Fitting a minibinder to a ferredoxin surface

How can a small protein cover exposed nonpolar side chains while also satisfying the charges, amides and bare backbone around them? That is the problem posed by this site on a (2Fe-2S) ferredoxin domain-containing protein, which an 88-residue minibinder meets mainly with its first and fourth helices. All structures and binding outcomes here are computed, not measured.

Target sequence: MITVSVCVGSSCHIKGAPQVIEKLQQLIVDYDLWSQVELKGVFCMERCTEGVTIAIDGEVFSAVDARAAEELFRTGVLVPLGLGGSGDDELV

Starting binder: GISRLEAVVDFFLIWFKAFHRSAKKKFGDKIDDEMFKEHGERMEAALRKGTEAMRKAAEEFAEKLEKYGPEFRELFMRMINNVIELAQ

Predicted complex (target, then binder):
């Protein structure tokens, strides 16, 4: 179970948490990850003043918007689950 | 700022809107939009009253989600438990 947390304080709400939450929820549904990924709200992760803060299994990321959330979901969730190799011609 | 309760209520409403949209994407016209709206309003009101009221209202809605499969009920109830934790 990978845990994705979004800061829900009033500062993060103003700075775009709704868009980040919507993107993350859409990705969980689109990849059918209901049993493998948990989305949860948390208060304050000490970095809320820099924009929306999320954590993926405890690693904290600040200044997150919807595009950054999608990329973080790919690298922090999809790749570790073996699902992140699509979309790019990434050759060794 | 806003109070802790207001932040939790706002988080729930934002999440519930996204949950509704995700359900519409997956199940299309099988989703009763009015039922989702009515229960969302009931849960918001219940959350403002207290966590016991919220749990009861959420369990009522969760029963209506059974027809879309157990994964939607489970996802919904996990978020409700998180919301109740944040409100306490």
């Amino acid at each position: 179970m990978i845990t994705v947390s979004v800061c829900v304080g009033s500062s993060c709400h103003i700075k775009g948490a709704p868009q980040v939450i919507e993107k993350l929820q859409q990705l969980i549904v689109d990849y059918d990850l209901w049993s493998q990924v948990e989305l949860k709200g948390v208060f304050c992760m000490e970095r809320c003043t820099e924009g929306v803060t999320i954590a993926i299994d405890g690693e904290v990321f600040s200044a997150v918007d919807a595009r950054a959330a999608e990329e973080l979901f790919r690298t922090g969730v999809l790749v570790p689950l073996g699902l992140g190799g699509s979309g790019d011609d990434e050759l060794v | 700022g806003i109070s802790r309760l207001e932040a939790v209520v706002d988080f729930f409403l934002i999440w519930f809107k996204a949950f509704h949209r995700s359900a519409k994407k997956k199940f299309g016209d099988k989703i009763d939009d009015e039922m989702f709206k009515e229960h969302g309003e009931r849960m918001e009101a219940a959350l403002r009253k207290g966590t016991e009221a919220m749990r009861k209202a959420a369990e009522e809605f969760a029963e209506k989600l059974e027809k879309y499969g157990p994964e939607f009920r489970e996802l919904f109830m996990r978020m409700i438990n998180n919301v109740i934790e944040l409100a306490q």

Each design is compared with the template, the best binder so far. Mutations are always in the binder, and target residues are identified as such.

1. Is Leu75Asp harmful or helpful? Prediction: helpful, apparently. In helix 4, Leu75 rests against target Trp34, which aspartate only grazes. The whole binder shifts: Ile2 and Ala7 reach target His13, and the Ile2 backbone hydrogen-bonds to target Ser10, while Arg21 loses its salt bridge to target Glu22. The benefit may come from this repositioning more than from any local contact. Asp75 enters the template.

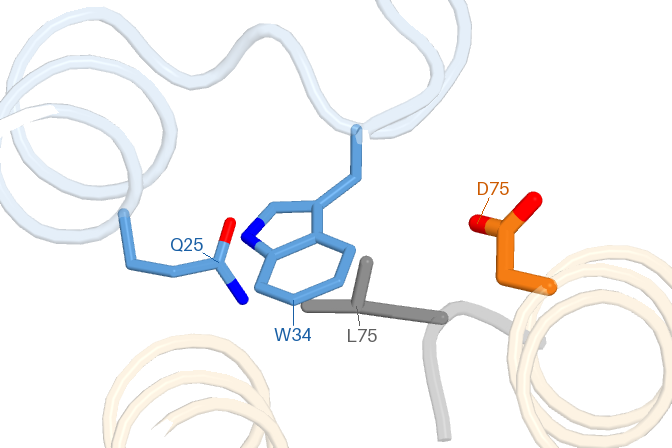
Leu75Asp beside target Gln25 and Trp34, with the old side chain gray, the new one orange and target residues blue. The close-ups each come from a single predicted structure, whose polar contacts are dashed; the text goes by what most predictions agree on, which may be fewer bonds.

2. Do Arg21His and Leu86Trp undermine what the template does well? Prediction: yes, severely. In helix 1, histidine gives up the salt bridge that Arg21 now makes with target Asp30. In helix 4, Leu86 nestles among target Val8, Gly41, Val42 and Phe43, whereas tryptophan lies against target Lys40 and Gly41, hydrogen-bonding to the latter's backbone. Lost charge pairing, a poorer nonpolar fit or both could be responsible. The template stands.

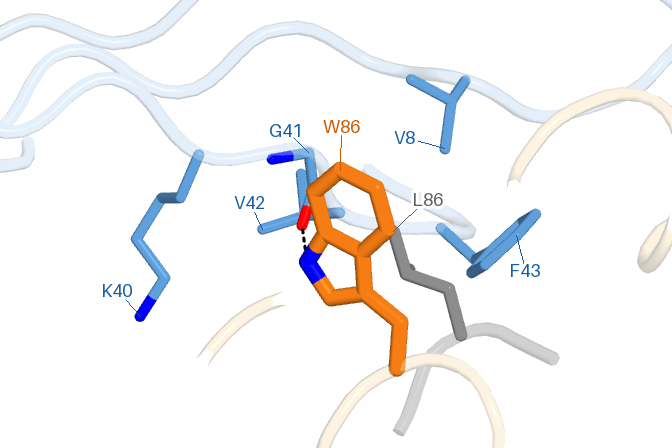
Leu86Trp with target Val8, Lys40, Gly41, Val42 and Phe43.

3. How does a binder with Ala7Ser and Asn82Tyr compare with the template? Prediction: it probably underperforms by a wide margin. Position 7 in helix 1 trades contact with target His13 for a hydrogen bond to the backbone of target Val8. In helix 4, Tyr82 keeps asparagine's hydrogen bond to the backbone of target Gly41 but no longer fits closely against that residue. Leu86 also loses target Val42, so the bulky ring may disturb packing along the strand. Neither mutation is kept.

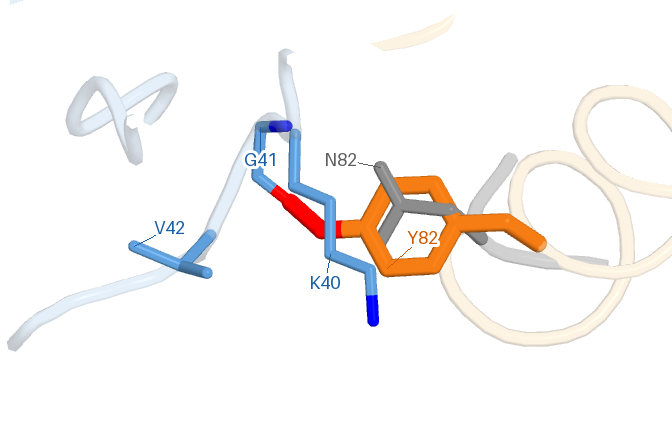
Asn82Tyr with target Lys40, Gly41 and Val42.

4. What happens to binding with Phe19Tyr? Prediction: binding stays about where it is. Phe19, in helix 1, touches target Trp34, while tyrosine finds no lasting partner on the target. This particular ring contact therefore seems to contribute little. The template retains phenylalanine.

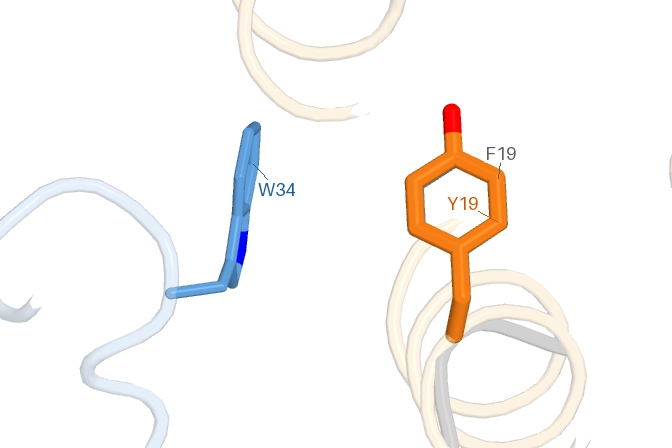
Phe19Tyr with target Trp34.

5. How does Asp10Asn affect complex formation? Prediction: it is essentially unaffected. Asp10, in helix 1, lies against target His13 and hydrogen-bonds to it. The similarly sized but neutral asparagine keeps the contact without the bond, suggesting that neither the charge nor that bond is essential. Asp10 stays.

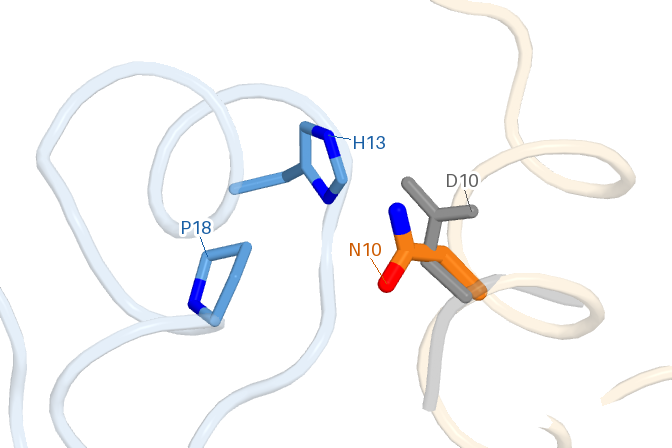
Asp10Asn with target His13 and Pro18.

6. Is the pairing of Arg4Asn and Leu86Ala harmful or helpful? Prediction: harmful, apparently. Early in helix 1, Asn4 preserves contact with target Phe43 and still hydrogen-bonds with target Ser10, though differently. Ala86 scarcely reaches target Val8, Gly41 and Phe43, which leucine covers. Leaving that nonpolar patch underfilled is a plausible cause, although the mutations are not tested separately. Both are dropped.

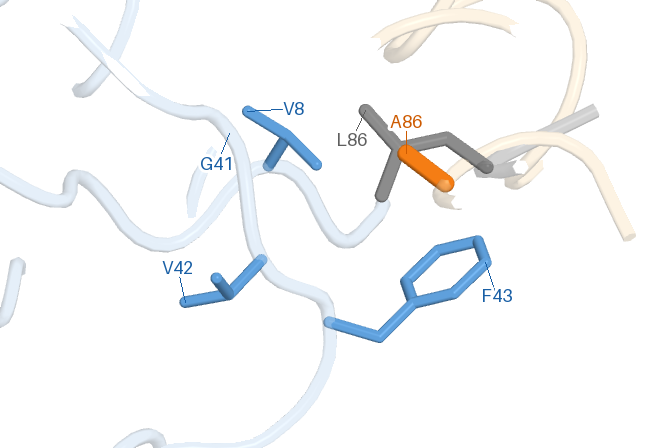
Leu86Ala with target Val8, Gly41, Val42 and Phe43.

7. Do Ser22Tyr and Asp75Leu undermine the template? Prediction: no, the design keeps pace. Ser22, in helix 1, touches target Val29 and Trp34 and hydrogen-bonds to the latter, while tyrosine keeps only the packing against Trp34. Restoring Leu75 brings closer contact with the same target ring. Since leucine alone is less favored than aspartate in design 1, tyrosine may be offsetting a cost. The template is unchanged.

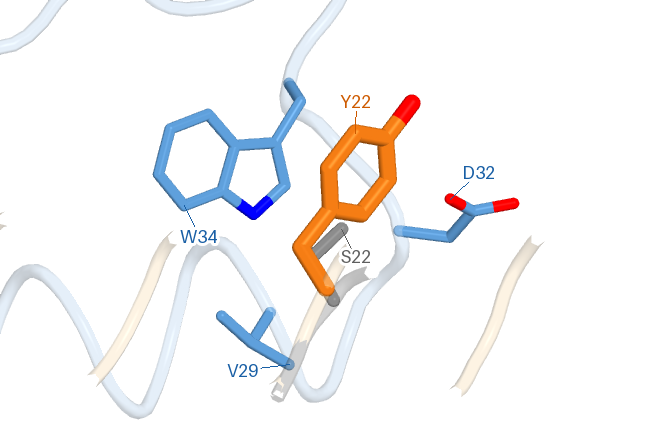
Ser22Tyr with target Val29, Asp32 and Trp34.

8. How does a binder with Ile14Arg and Ala18Ile measure up? Prediction: it probably underperforms the template. In the middle of helix 1, binder Ile14 covers target Pro18, Ile21 and Glu22. Arginine forms a salt bridge with that glutamate but abandons target Ile21. Position 18 keeps target Gln25 and exchanges target Trp34 for Glu22 and Val29. The new charge pair may not repay the lost nonpolar fit, though either mutation could be at fault. Neither is carried forward.

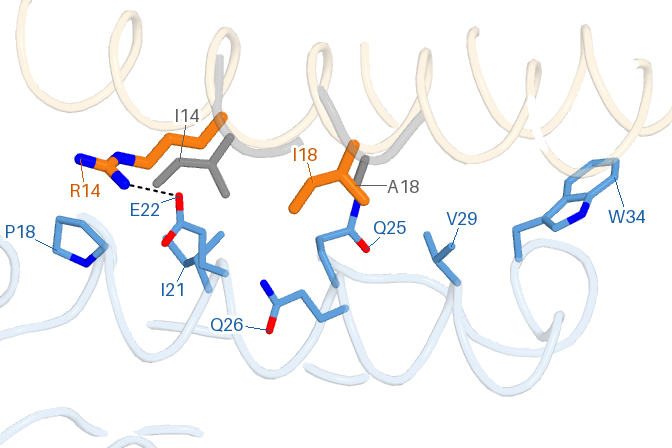
Ile14Arg and Ala18Ile with target residues including Pro18, Ile21, Glu22, Gln25, Val29 and Trp34.

9. Suppose Arg4Ser is introduced: what happens to binding? Prediction: binding stays put. Arg4 leans on target Phe43 and uses its backbone to hydrogen-bond to target Ser10. Serine merely brushes that serine, and the Ile2 backbone loses its bond to it too. These contacts appear dispensable, which also points toward Leu86Ala as the likelier liability in design 6. Arg4 remains.

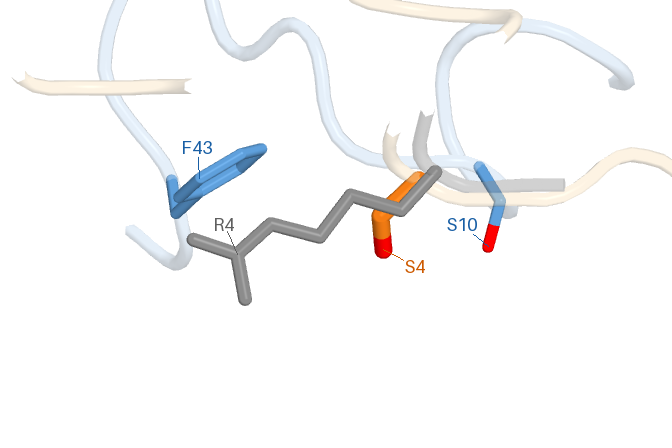
Arg4Ser with target Ser10 and Phe43.

10. What do Ile2Pro and Ser22Tyr do to complex formation? Prediction: it is favored. In the binder's opening loop, Pro2 retains the backbone hydrogen bond to target Ser10 and the contact with target His13, and adds target Ile14. Tyr22 lies against target Val29 and Trp34 without serine's hydrogen bond. Proline may steady the loop while tyrosine covers more nonpolar surface, but their contributions cannot be separated. Both join Asp75 in the template.

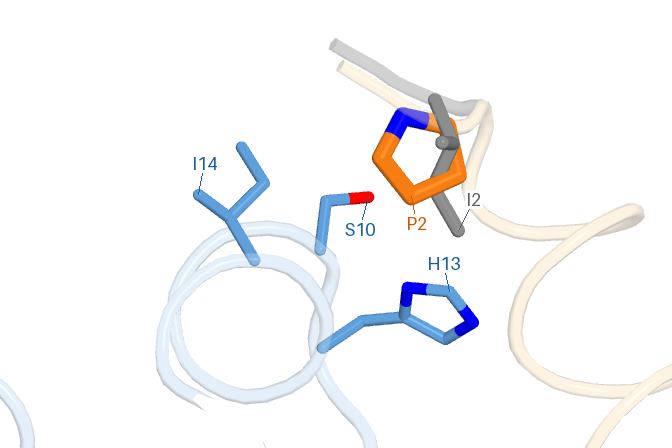
Ile2Pro with target Ser10, His13 and Ile14.

11. Are Asp10Ile and Lys25His harmful or helpful together? Prediction: harmful, it seems. Ile10 touches target His13 but cannot hydrogen-bond through its side chain. Late in helix 1, Lys25 bonds to the backbone of target Val29 and Asp30, whereas histidine only skims target Asp32. Because design 5 tolerates losing the bond at position 10, the loss of lysine's long, charged reach is a reasonable suspect, though isoleucine may have its own cost. The template stands.

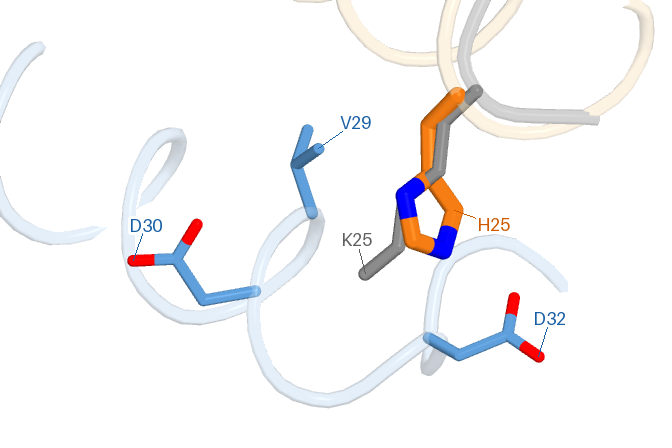
Lys25His with target Val29, Asp30 and Asp32.

12. Do Phe11Thr and Asn82Ser undermine the template's fit? Prediction: yes, they do. From helix 1, Phe11 spans target Val8, Ile21 and Gly41, a surface that the small threonine hardly reaches. Ser82 hydrogen-bonds to target Glu38, giving up asparagine's contact with target Lys40 and its bond to the backbone of target Gly41. Shortening both side chains probably loosens the hold on this strand. Neither change is retained.

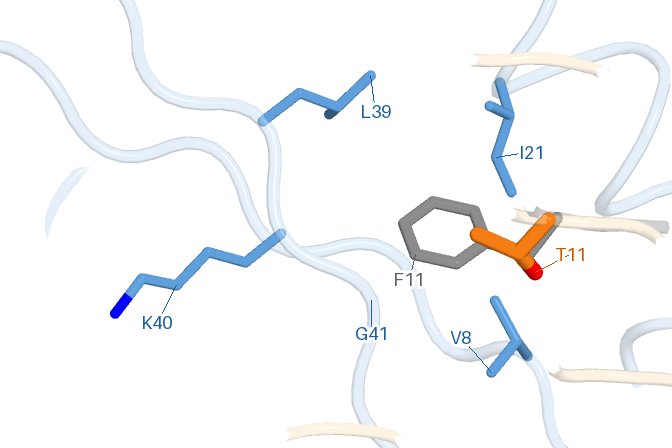
Phe11Thr with target Val8, Ile21, Leu39, Lys40 and Gly41.

13. How does a binder with Phe19Tyr and Arg21Lys compare? Prediction: it probably matches the template. This time Tyr19 preserves the ring contact with target Trp34. Arg21 has only glancing contact with target Gln26 and Val29 in this template, so little seems to be sacrificed when lysine finds no regular partner. Phe19 and Arg21 stay.

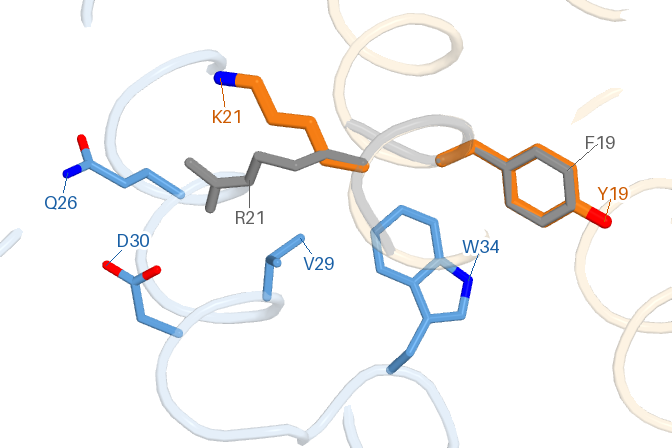
Phe19Tyr and Arg21Lys with target Gln26, Val29, Asp30 and Trp34.

14. What happens to binding with Gly1Tyr and Trp15Gln? Prediction: it holds roughly steady. At the binder's tip, Tyr1 settles against target Ile14, while Pro2 loses that contact and its bond to target Ser10. In helix 1, position 15 exchanges packing against target Trp34 for a hydrogen bond to target Gln25. Gains and losses may cancel, and the template is unchanged.

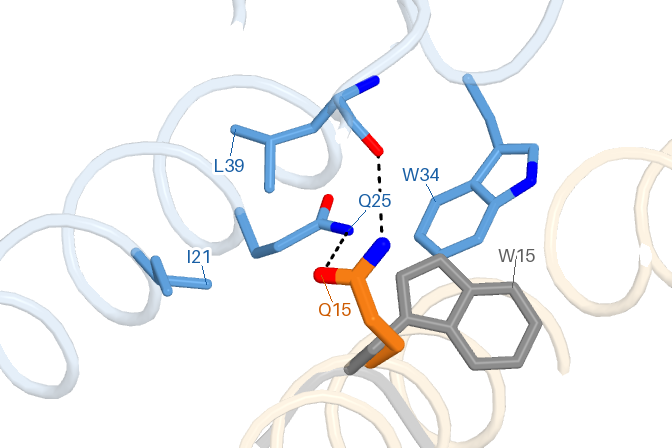
Trp15Gln with target Ile21, Gln25, Trp34 and Leu39.

15. How does Ala7Thr affect complex formation? Prediction: it makes little difference. Threonine keeps alanine's contact with target His13 and adds a hydrogen bond to the backbone of target Val8, which may only repay the cost of taking a hydroxyl out of water. Tolerance of this group hints that Asn82Tyr is the larger problem in design 3, although serine and threonine need not behave alike. Ala7 remains.

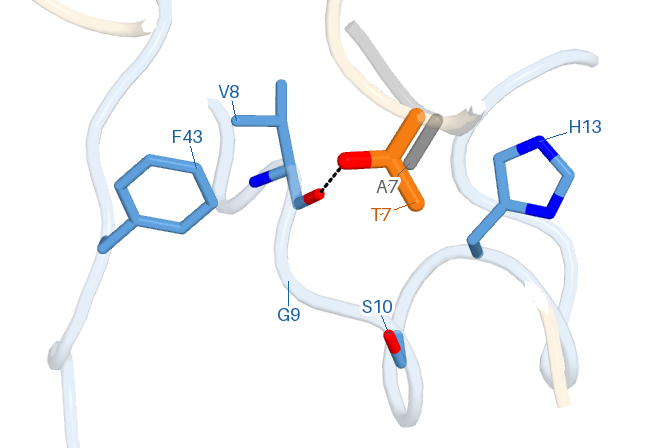
Ala7Thr with target Val8, Gly9, Ser10, His13 and Phe43.

16. Is combining Ile14Phe with Asp75Leu harmful or helpful? Prediction: very harmful, apparently. Phe14 keeps target Pro18 but loses target Ile21 and Glu22, suggesting that a flat ring fits this helix less well than branched isoleucine. Position 75 contacts target Trp34 with either side chain, yet design 1 suggests that leucine could share the blame. Both mutations are dropped.

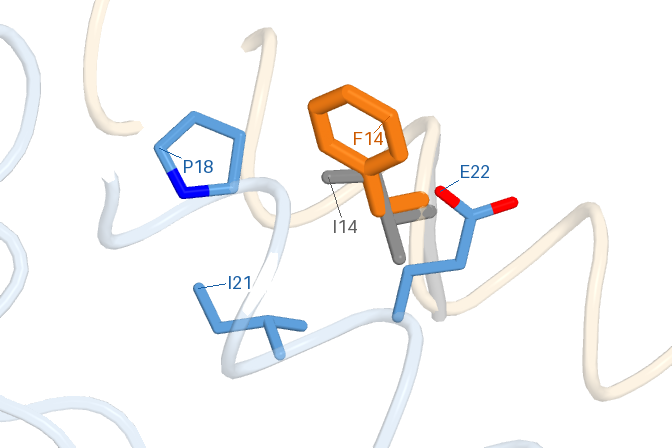
Ile14Phe with target Pro18, Ile21 and Glu22.

17. Do Trp15Asn and Ala18Asn undermine what the template does well? Prediction: no, they build on it. Both positions release target Trp34. Asn15 hydrogen-bonds to target Gln25, while Asn18 stays against that glutamine and bonds to target Glu22. Elsewhere, binder Ala7 and Val8 gain target Phe43, and Pro2 loses its bond to target Ser10. Small amides seem to suit this polar face of the target helix, though the credit belongs to the pair. Both are kept.

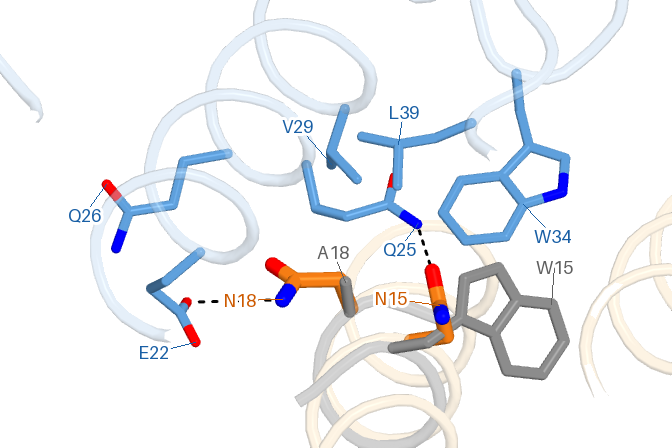
Trp15Asn and Ala18Asn with target residues including Glu22, Gln25 and Trp34.

Design 17 is the best of the series and is predicted to bind far better than the starting binder. It carries Ile2Pro, Trp15Asn, Ala18Asn, Ser22Tyr and Leu75Asp, and its interface is modelled with confidence.

Final binder: GPSRLEAVVDFFLINFKNFHRYAKKKFGDKIDDEMFKEHGERMEAALRKGTEAMRKAAEEFAEKLEKYGPEFREDFMRMINNVIELAQ

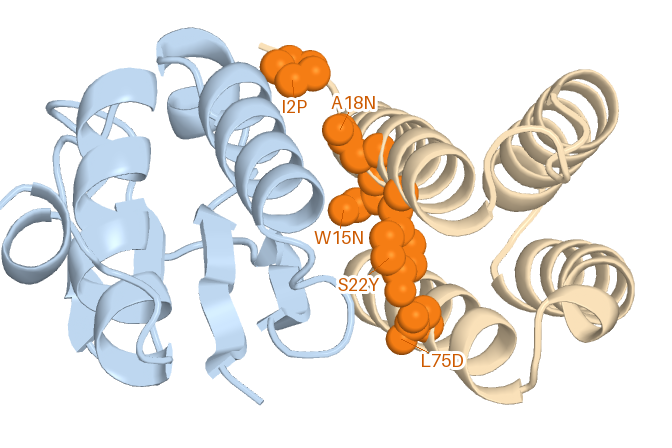
The whole final complex, with the target pale blue, the binder pale orange and side chains that differ from the start as orange spheres.

Against this target, the predictions favor a closely fitted nonpolar center. The binder supplies it with aromatic Phe11 against target Ile21 and the strand around Gly41, branched Ile14 against target Pro18 and Ile21, and medium-sized Leu86 among target Val8, Val42 and Phe43.

Around that center, they favor polar side chains of suitable reach: Asn15 and Asn18 for target Gln25 and Glu22, Lys25 for the backbone of target Val29 and Asp30, Asp75 beside target Trp34 and Ser35, and Asn82 beside target Glu38 and Lys40. At the edges, Pro2 near target His13 and Tyr22 against target Val29 and Trp34 are favored together. Binder positions 4, 7, 10 and 19 tolerate the single substitutions tried without gaining from them.

The changes to avoid, all inferred from paired mutations, are shrinking Phe11, putting arginine or phenylalanine at binder position 14, replacing Lys25 with histidine, and making position 82 or 86 much larger or smaller. An added hydrogen bond or salt bridge is no assurance of better predicted binding, especially when close nonpolar packing is lost along the way.